Mutating a minibinder against a DUF2971 protein

The target is a DUF2971 domain-containing protein from Eubacteriales.

Target sequence: MMSKVPFAEYKIGFEKFLKSESGTIYVQCKTFNEALYELQELMKMVDFEKFHALSYSTSDRLYYWNFYKENTIFCLTDRGSTFTHIKHVREKGGKVFSCKGFEKRMKYFMYIDGKEGSTK

Starting binder sequence: MVVLSFEQEEKMHRIMRAFFRDHRRFSDDPESFLERLERSGVFPGFTAEELKAIIEMFREMMRNLREALQ

The two are predicted to dock like this:
């Protein structure tokens, strides 16, 4: 099984993004469909190398999102994902990303690693 | 919905992992999982009070999920 070149770049971007966020990225899904589809696709891309099945990186993030709905924050690490309430993230000053923001930061780190580091 | 403390969140993760690992293929019966926990009253690393609170939070989450699917 072989991924496309973009997959390899997403994995590298995720690792750099994690390091820039001290090992945990906080993602908010504003809607049920974001948690069900968009976040799942992003997590699959970073776990394609058979690191899937960490903690609860299963196919059903629906259950976690429904603890707090839009206030649920998915905490993404290189070992899997967990969840918390947005209140806890804000109290410690953590930055919250949307699914789009997550993808943009991954692409930013892929870009800066390969080309222009100085401009972002 | 009650906001869990940081320690409660970690314990909730252990319950959710057990649920997803053991019962996700039978996703039509999360209530059976919770009933077994209630009957036994035991889950490694939890006090009975913690387990009761976590089961209630899980049921509340399931009500939220049901509403989201309507």
């Amino acid at each position: 099984m072989m991924s496309k070149v973009p997959f390899a770049e997403y994995k590298i971007g995720f690792e750099k993004f994690l390091k820039s966020e001290s090992g945990t990225i906080y993602v908010q899904c504003k809607t049920f469909n974001e948690a069900l589809y968009e976040l799942q696709e992003l997590m699959k891309m970073v776990d394609f190398e058979k690191f899937h099945a960490l903690s609860y990186s299963t196919s059903d993030r629906l259950y976690y999102w429904n603890f707090y709905k839009e206030n649920t924050i998915f905490c993404l690490t290189d070992r899997g994902s967990t969840f918390t309430h947005i209140k806890h993230v804000r109290e410690k000053g953590g930055k919250v990303f949307s699914c789009k923001g997550f993808e943009k930061r991954m692409k930013y780190f892929m870009y800066i690693d390969g080309k222009e580091g100085s401009t972002k | 919905m009650v906001v869990l403390s940081f320690e409660q969140e970690e314990k909730m993760h252990r319950i959710m992992r057990a649920f997803f690992r053991d019962h996700r293929r039978f996703s039509d019966d999360p209530e059976s999982f919770l009933e077994r926990l209630e009957r036994s009253g035991v889950f490694p690393g939890f006090t009975a009070e913690e387990l009761k609170a976590i089961i209630e939070m899980f049921r509340e989450m399931m009500r939220n999920l049901r509403e989201a699917l309507q």

All structures and binding effects described here are computed predictions, not measurements.

1. The first mutant is H13Q/M16K/M61T, with two mutations in helix 1 and one in helix 3. The starting design cannot be placed reliably on the target, so the old residues have no contacts to describe. The mutant ranks better and becomes the running best. Binder Gln13 hydrogen-bonds to target Tyr56 and rests on Tyr64 and Phe83. Binder Lys16 forms a salt bridge with target Asp60 and touches Tyr63, while binder Thr61 lies against target Leu62 and Tyr63 and hydrogen-bonds to Asn66. These polar pairings may help fix one orientation, though no single mutation can take the credit.

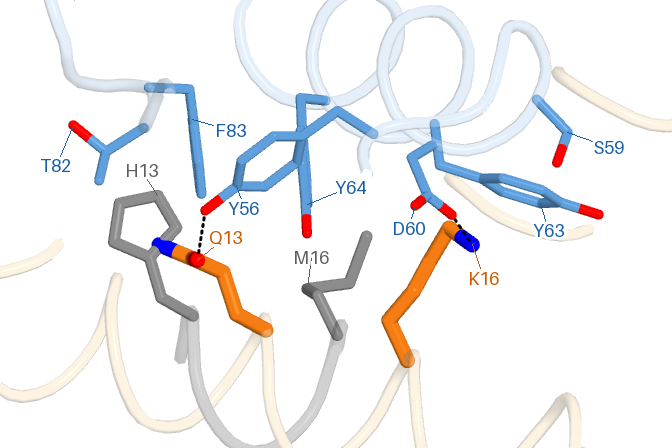
H13Q and M16K near target Tyr56, Asp60, Tyr63, Tyr64 and Phe83, with old side chains in gray, new ones in orange and target residues in blue. The close-ups each come from a single predicted structure, whose polar contacts are dashed; the text goes by what most predictions agree on, which may be fewer bonds.

2. K16M restores methionine in place of the lysine that pairs with target Asp60 and touches Tyr63. The change is computed to be favorable and is kept. Binder Met16 gives up the salt bridge and lies against target Tyr63 and Tyr64, so here nonpolar contact with the rings may outweigh the charge pair.

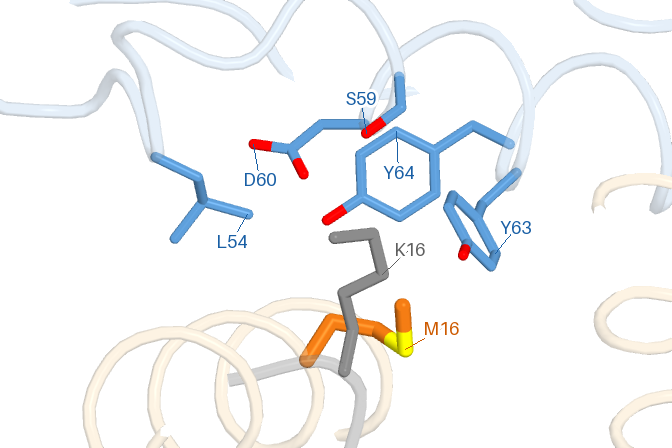
K16M beside target Asp60, Tyr63 and Tyr64.

3. V3H/M12L/Q13Y alters the N-terminal loop and helix 1. Binder Val3 touches target His85 and His88, Met12 touches target Phe67 and Phe83, and Gln13 touches target Tyr64, Thr82 and Phe83. This mutant ranks far worse and is dropped. It has no dependable docking arrangement. Reshaping three contact residues at once probably spoils the fit, but their effects cannot be separated.

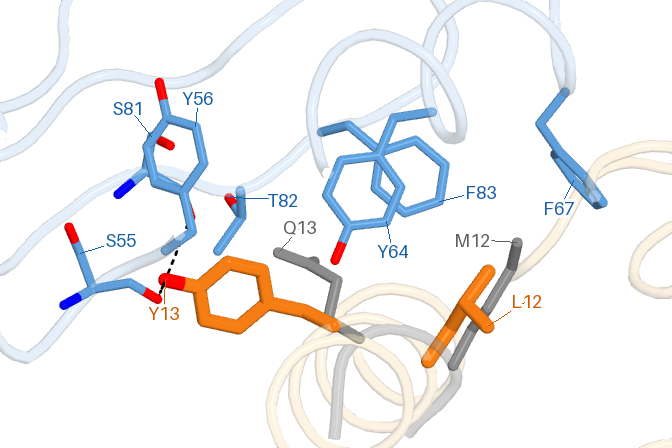
Q13Y and M12L among target Tyr56, Tyr64, Phe67, Thr82 and Phe83.

4. M1Q replaces the binder's first residue, which has no lasting contact with the target. The mutant is predicted to bind better and becomes the running best. Gln1 rests on target Tyr68 and hydrogen-bonds to its backbone, as well as to target Asn71 and His85. An amide can both donate and accept hydrogen bonds, which likely lets it anchor the end of the loop.

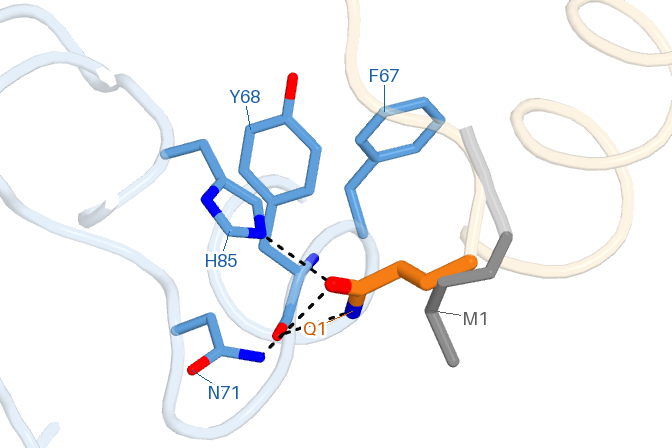
M1Q with target Phe67, Tyr68, Asn71 and His85.

5. M12Y changes the helix 1 methionine lying against target Tyr64, Phe67 and Phe83. It is computed to be strongly unfavorable, so Met12 stays. The binder can no longer be positioned with confidence. In this sequence, a rigid ring may be unable to settle where flexible methionine does.

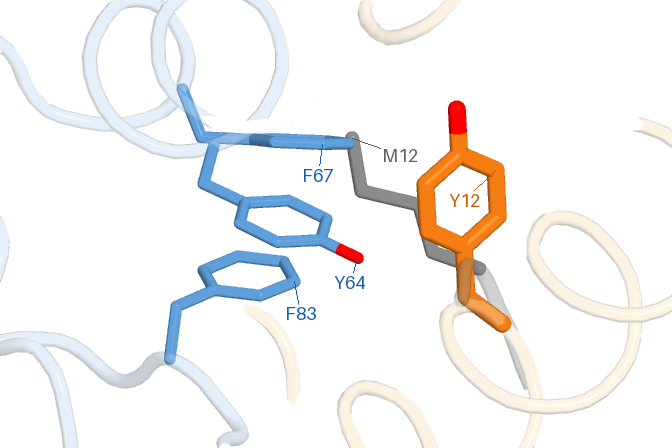
M12Y next to target Tyr64, Phe67 and Phe83.

6. M16K/F20S/M57A/N64Q spans two binder helices. In helix 1, Met16 touches target Tyr63 and Tyr64, and Phe20 touches target Asp60 and Tyr63. In helix 3, Met57 meets target Tyr63, Asn66 and Phe67, while Asn64 touches target Phe32 and hydrogen-bonds to Asn66. The combination ranks better, and all four mutations carry forward. Lys16 regains its salt bridge to target Asp60 and hydrogen-bonds to Ser59, Ser20 makes no stable contact, and Ala57 and Gln64 keep their predecessors' partners. Among other shifts, binder Thr61 gains a hydrogen bond to the backbone of target Leu62, and binder Glu60 loses a salt bridge to target Lys69. Since methionine outranks lysine in mutant 2, the preference at position 16 may depend on its neighbors, or the other mutations may supply the gain.

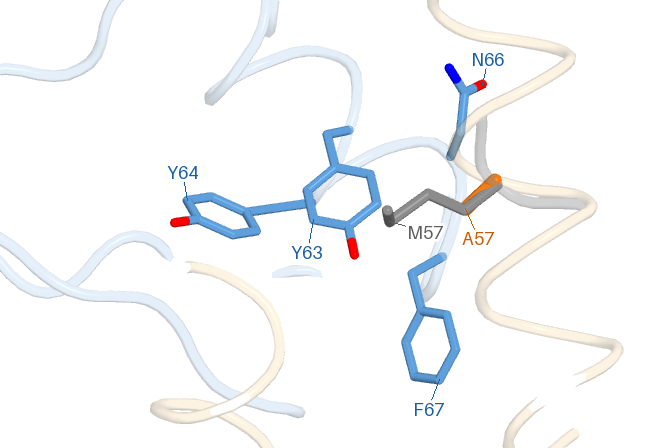
M57A with target Tyr63, Tyr64, Asn66 and Phe67.

7. E50L replaces a helix 3 glutamate that only grazes target Phe67. The mutant is predicted to bind worse and is set aside. Leu50 does contact Phe67, and binder Leu65 reaches target Thr58, but binder Glu9 loses its packing against target Tyr68. That disturbance, or the loss of a surface charge, may cost more than the added contact returns.

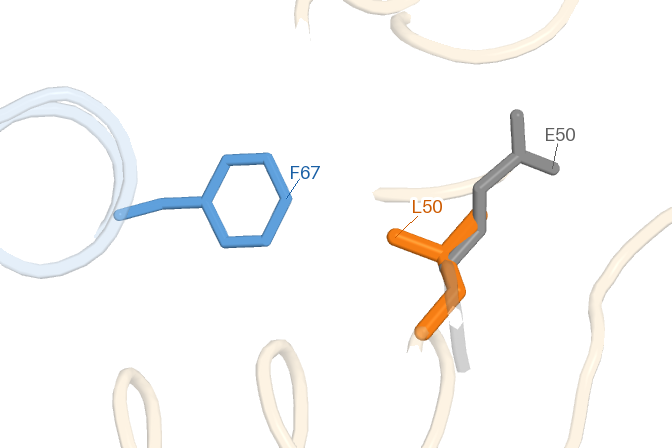
E50L beside target Phe67.

8. R59K exchanges one positive residue for another at a helix 3 position with no persistent target partner. The ranking is essentially unchanged, and Arg59 stays. Lysine also finds no partner, which probably explains the indifference.

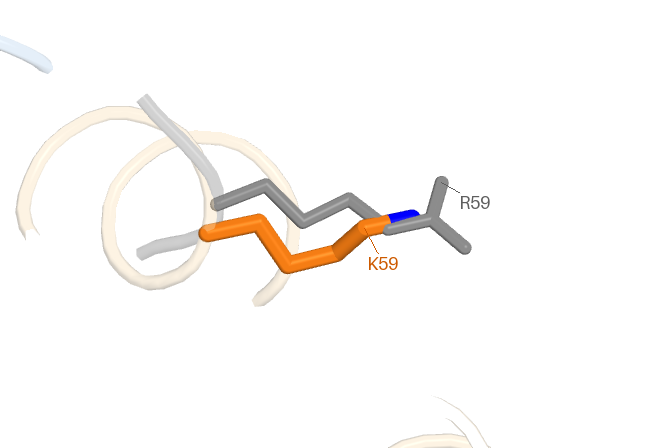
R59K, with no target residue near enough to show.

9. E9P alters a helix 1 glutamate that hydrogen-bonds to target Tyr68, Thr84 and the backbone of His85, and also touches Phe83. The mutant ranks far worse and is discarded. No trustworthy complex emerges. Proline cannot make those side-chain bonds and lacks the backbone NH that a helix uses, so both the interface and the helix may suffer.

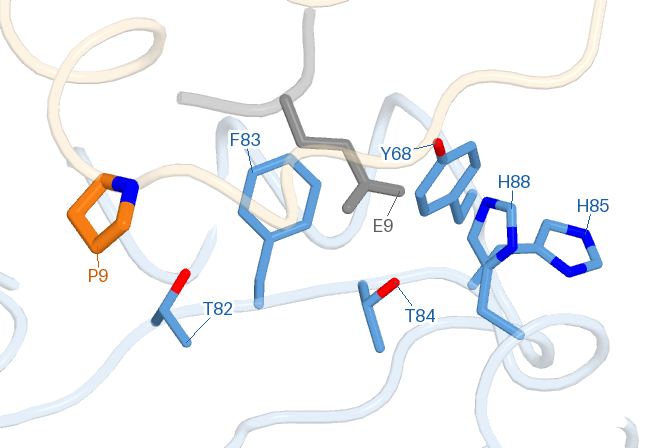
E9P laid onto the earlier design's pose, near target Tyr68, Phe83, Thr84 and His85.

10. L4F/Q13N/K16L changes the loop and helix 1. Binder Leu4 rests on target Phe67, with backbone hydrogen bonds to target Tyr68 and His88. Gln13 now only brushes target Asp60 and Tyr64, and Lys16 engages target Ser59, Asp60 and Tyr63. The set is computed to be highly unfavorable and is not kept. Phe4 retains the backbone bonds but shifts onto target Tyr68, and binder Val2 and Ala53 also lose touch with Phe67. Asn13 hydrogen-bonds to target Tyr64, while Leu16 meets target Asp60, Tyr63 and Tyr64 without a salt bridge. Uncovering Phe67 is a plausible cause; the missing salt bridge is a less certain one, given mutant 2.

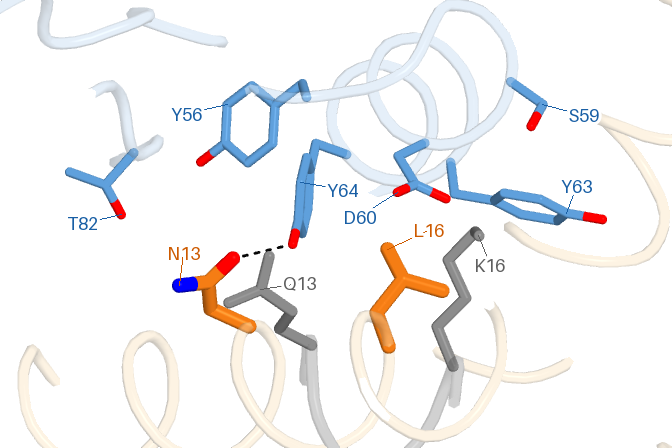
K16L and Q13N near target Ser59, Asp60, Tyr63 and Tyr64.

11. V2S/E60Y/L65V replaces a loop valine touching target Phe67 and two helix 3 residues: Glu60, against target Asn66, and Leu65, against target Ser59 and Leu62. This mutant is predicted to bind far worse, and the running best stands. Its placement is too uncertain to give contacts. Trimming two nonpolar side chains or adding a bulky ring could be responsible.

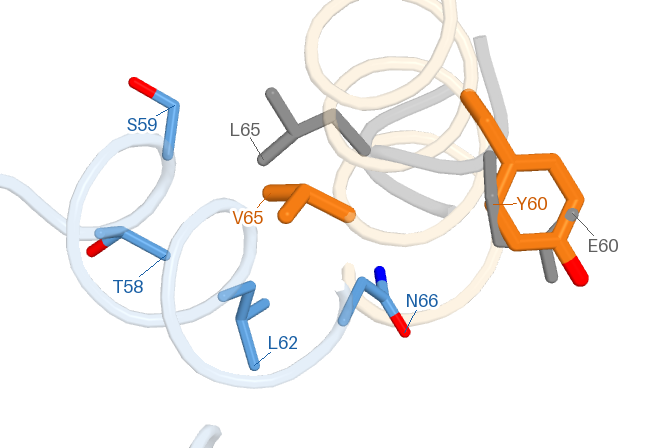
L65V and E60Y with target Thr58, Ser59, Leu62 and Asn66.

12. K16E reverses the charge of the binder lysine that pairs with target Asp60, hydrogen-bonds to Ser59 and touches Tyr63. It ranks worse, so Lys16 remains. Glu16 still touches Tyr63 but loses both polar interactions and brings a negative charge close to Asp60, making repulsion a likely contributor.

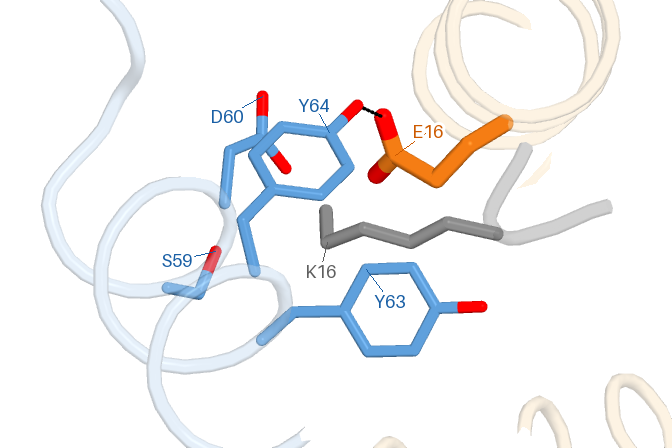
K16E beside target Ser59, Asp60, Tyr63 and Tyr64.

13. S5T/M12Y/R24N/A68L involves the loop and helices 1 and 3. Binder Ser5 skims target His88, and Met12 touches target Tyr63, Phe67 and Phe83, with a backbone hydrogen bond to Tyr63. Binder Arg24 and Ala68 have no regular target partners. The mutant is predicted to bind better and becomes the running best. Tyr12 nestles among target Tyr63, Tyr64, Phe67 and Phe83 and hydrogen-bonds to the Tyr63 backbone, while Leu68 reaches target Leu36. Thr5 and Asn24 add no contacts, and binder Val2 and Phe6 lose target Phe67 and Lys92, respectively. M12Y alone ranks far worse in mutant 5, so context seems to matter. Intervening changes such as M57A may have made room for the ring, but no mutant isolates that effect or the source of this gain.

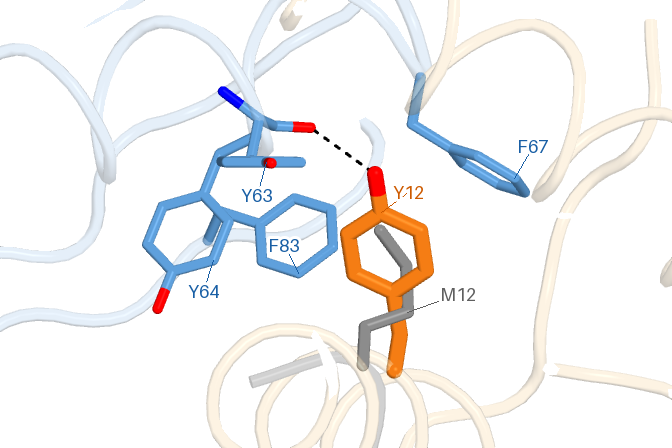
M12Y among target Tyr63, Tyr64, Phe67 and Phe83.

14. K52E reverses a charge on helix 3, where the lysine makes no sustained target contact. The effect is computed to be about neutral, and the mutation is not adopted. Glu52 likewise stays off the interface, so its charge probably matters little.

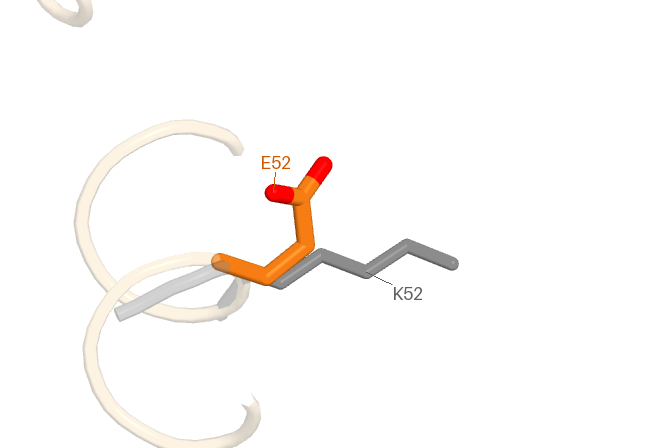
K52E, with no target residue within drawing range.

15. K11S/D29T/V42L changes one helix 1 residue and two loop residues, none in regular contact with the target. The mutant ranks about level with the running best, which is retained. The replacements also make no lasting contacts, consistent with positions outside the binding surface.

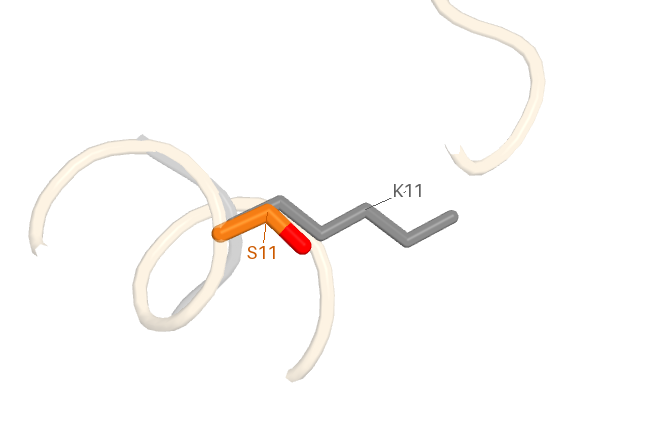
K11S, with no target residue close enough to appear.

16. R66E swaps a helix 3 arginine, which has no stable target partner, for glutamate. Predicted binding hardly moves, and Arg66 stays. Glu66 is similarly unengaged, so the target probably senses little of the reversal.

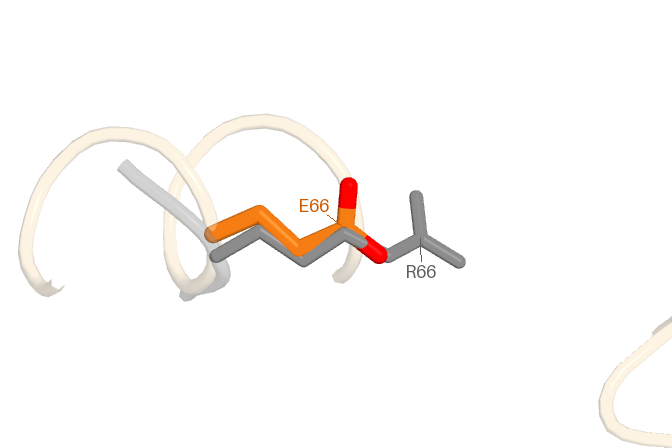
R66E, shown without any nearby target residue.

The overall best is mutant 13, which ranks far better than the start and has a confidently predicted interface. It carries M1Q/S5T/M12Y/H13Q/M16K/F20S/R24N/M57A/M61T/N64Q/A68L.

Final binder sequence: QVVLTFEQEEKYQRIKRAFSRDHNRFSDDPESFLERLERSGVFPGFTAEELKAIIEAFRETMRQLRELLQ

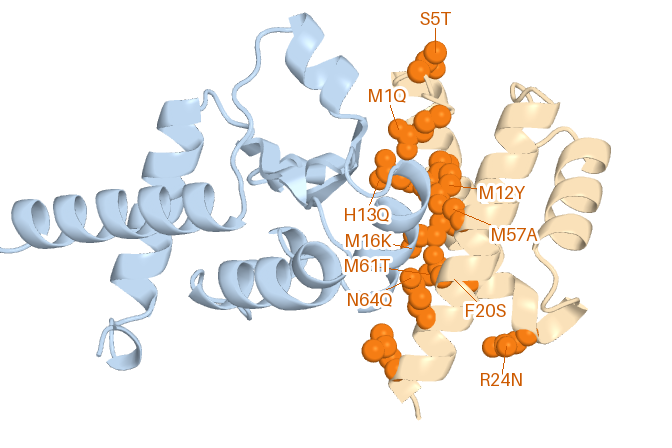
The final complex, with the target in pale blue, the binder in pale orange and side chains that differ from the start as orange spheres.

The predictions favor a binder that covers the target's aromatic patch of Tyr63, Tyr64, Phe67 and Phe83 and surrounds it with hydrogen bonds. In the binder's loop, they favor an amide at position 1 to reach target Tyr68, Asn71 and His85, alongside aliphatic Val3 and Leu4. Helix 1 offers Glu9 to target Tyr68, Thr84 and His85, and Gln13 to target Tyr64 and Thr82. Position 12 fills the aromatic patch with methionine or, in a suitable background, tyrosine. Position 16 takes lysine for target Asp60 or methionine for the neighboring tyrosines.

On helix 3, the favored design sets Ala53, Ile54 and Ala57 against target Phe67, and Phe58 against target Tyr63. Polar Thr61 and Gln64 bond to target Asn66, and Leu65 and Leu68 meet target Leu62 and Leu36, although none of these binder residues is tested alone.

The predictions disfavor proline at binder position 9, a negative charge at 16 and leucine at 50, and they suggest caution with combinations that disturb the loop's packing. The substitutions tried at 11, 29, 42, 52, 59 and 66, away from the interface, make little predicted difference.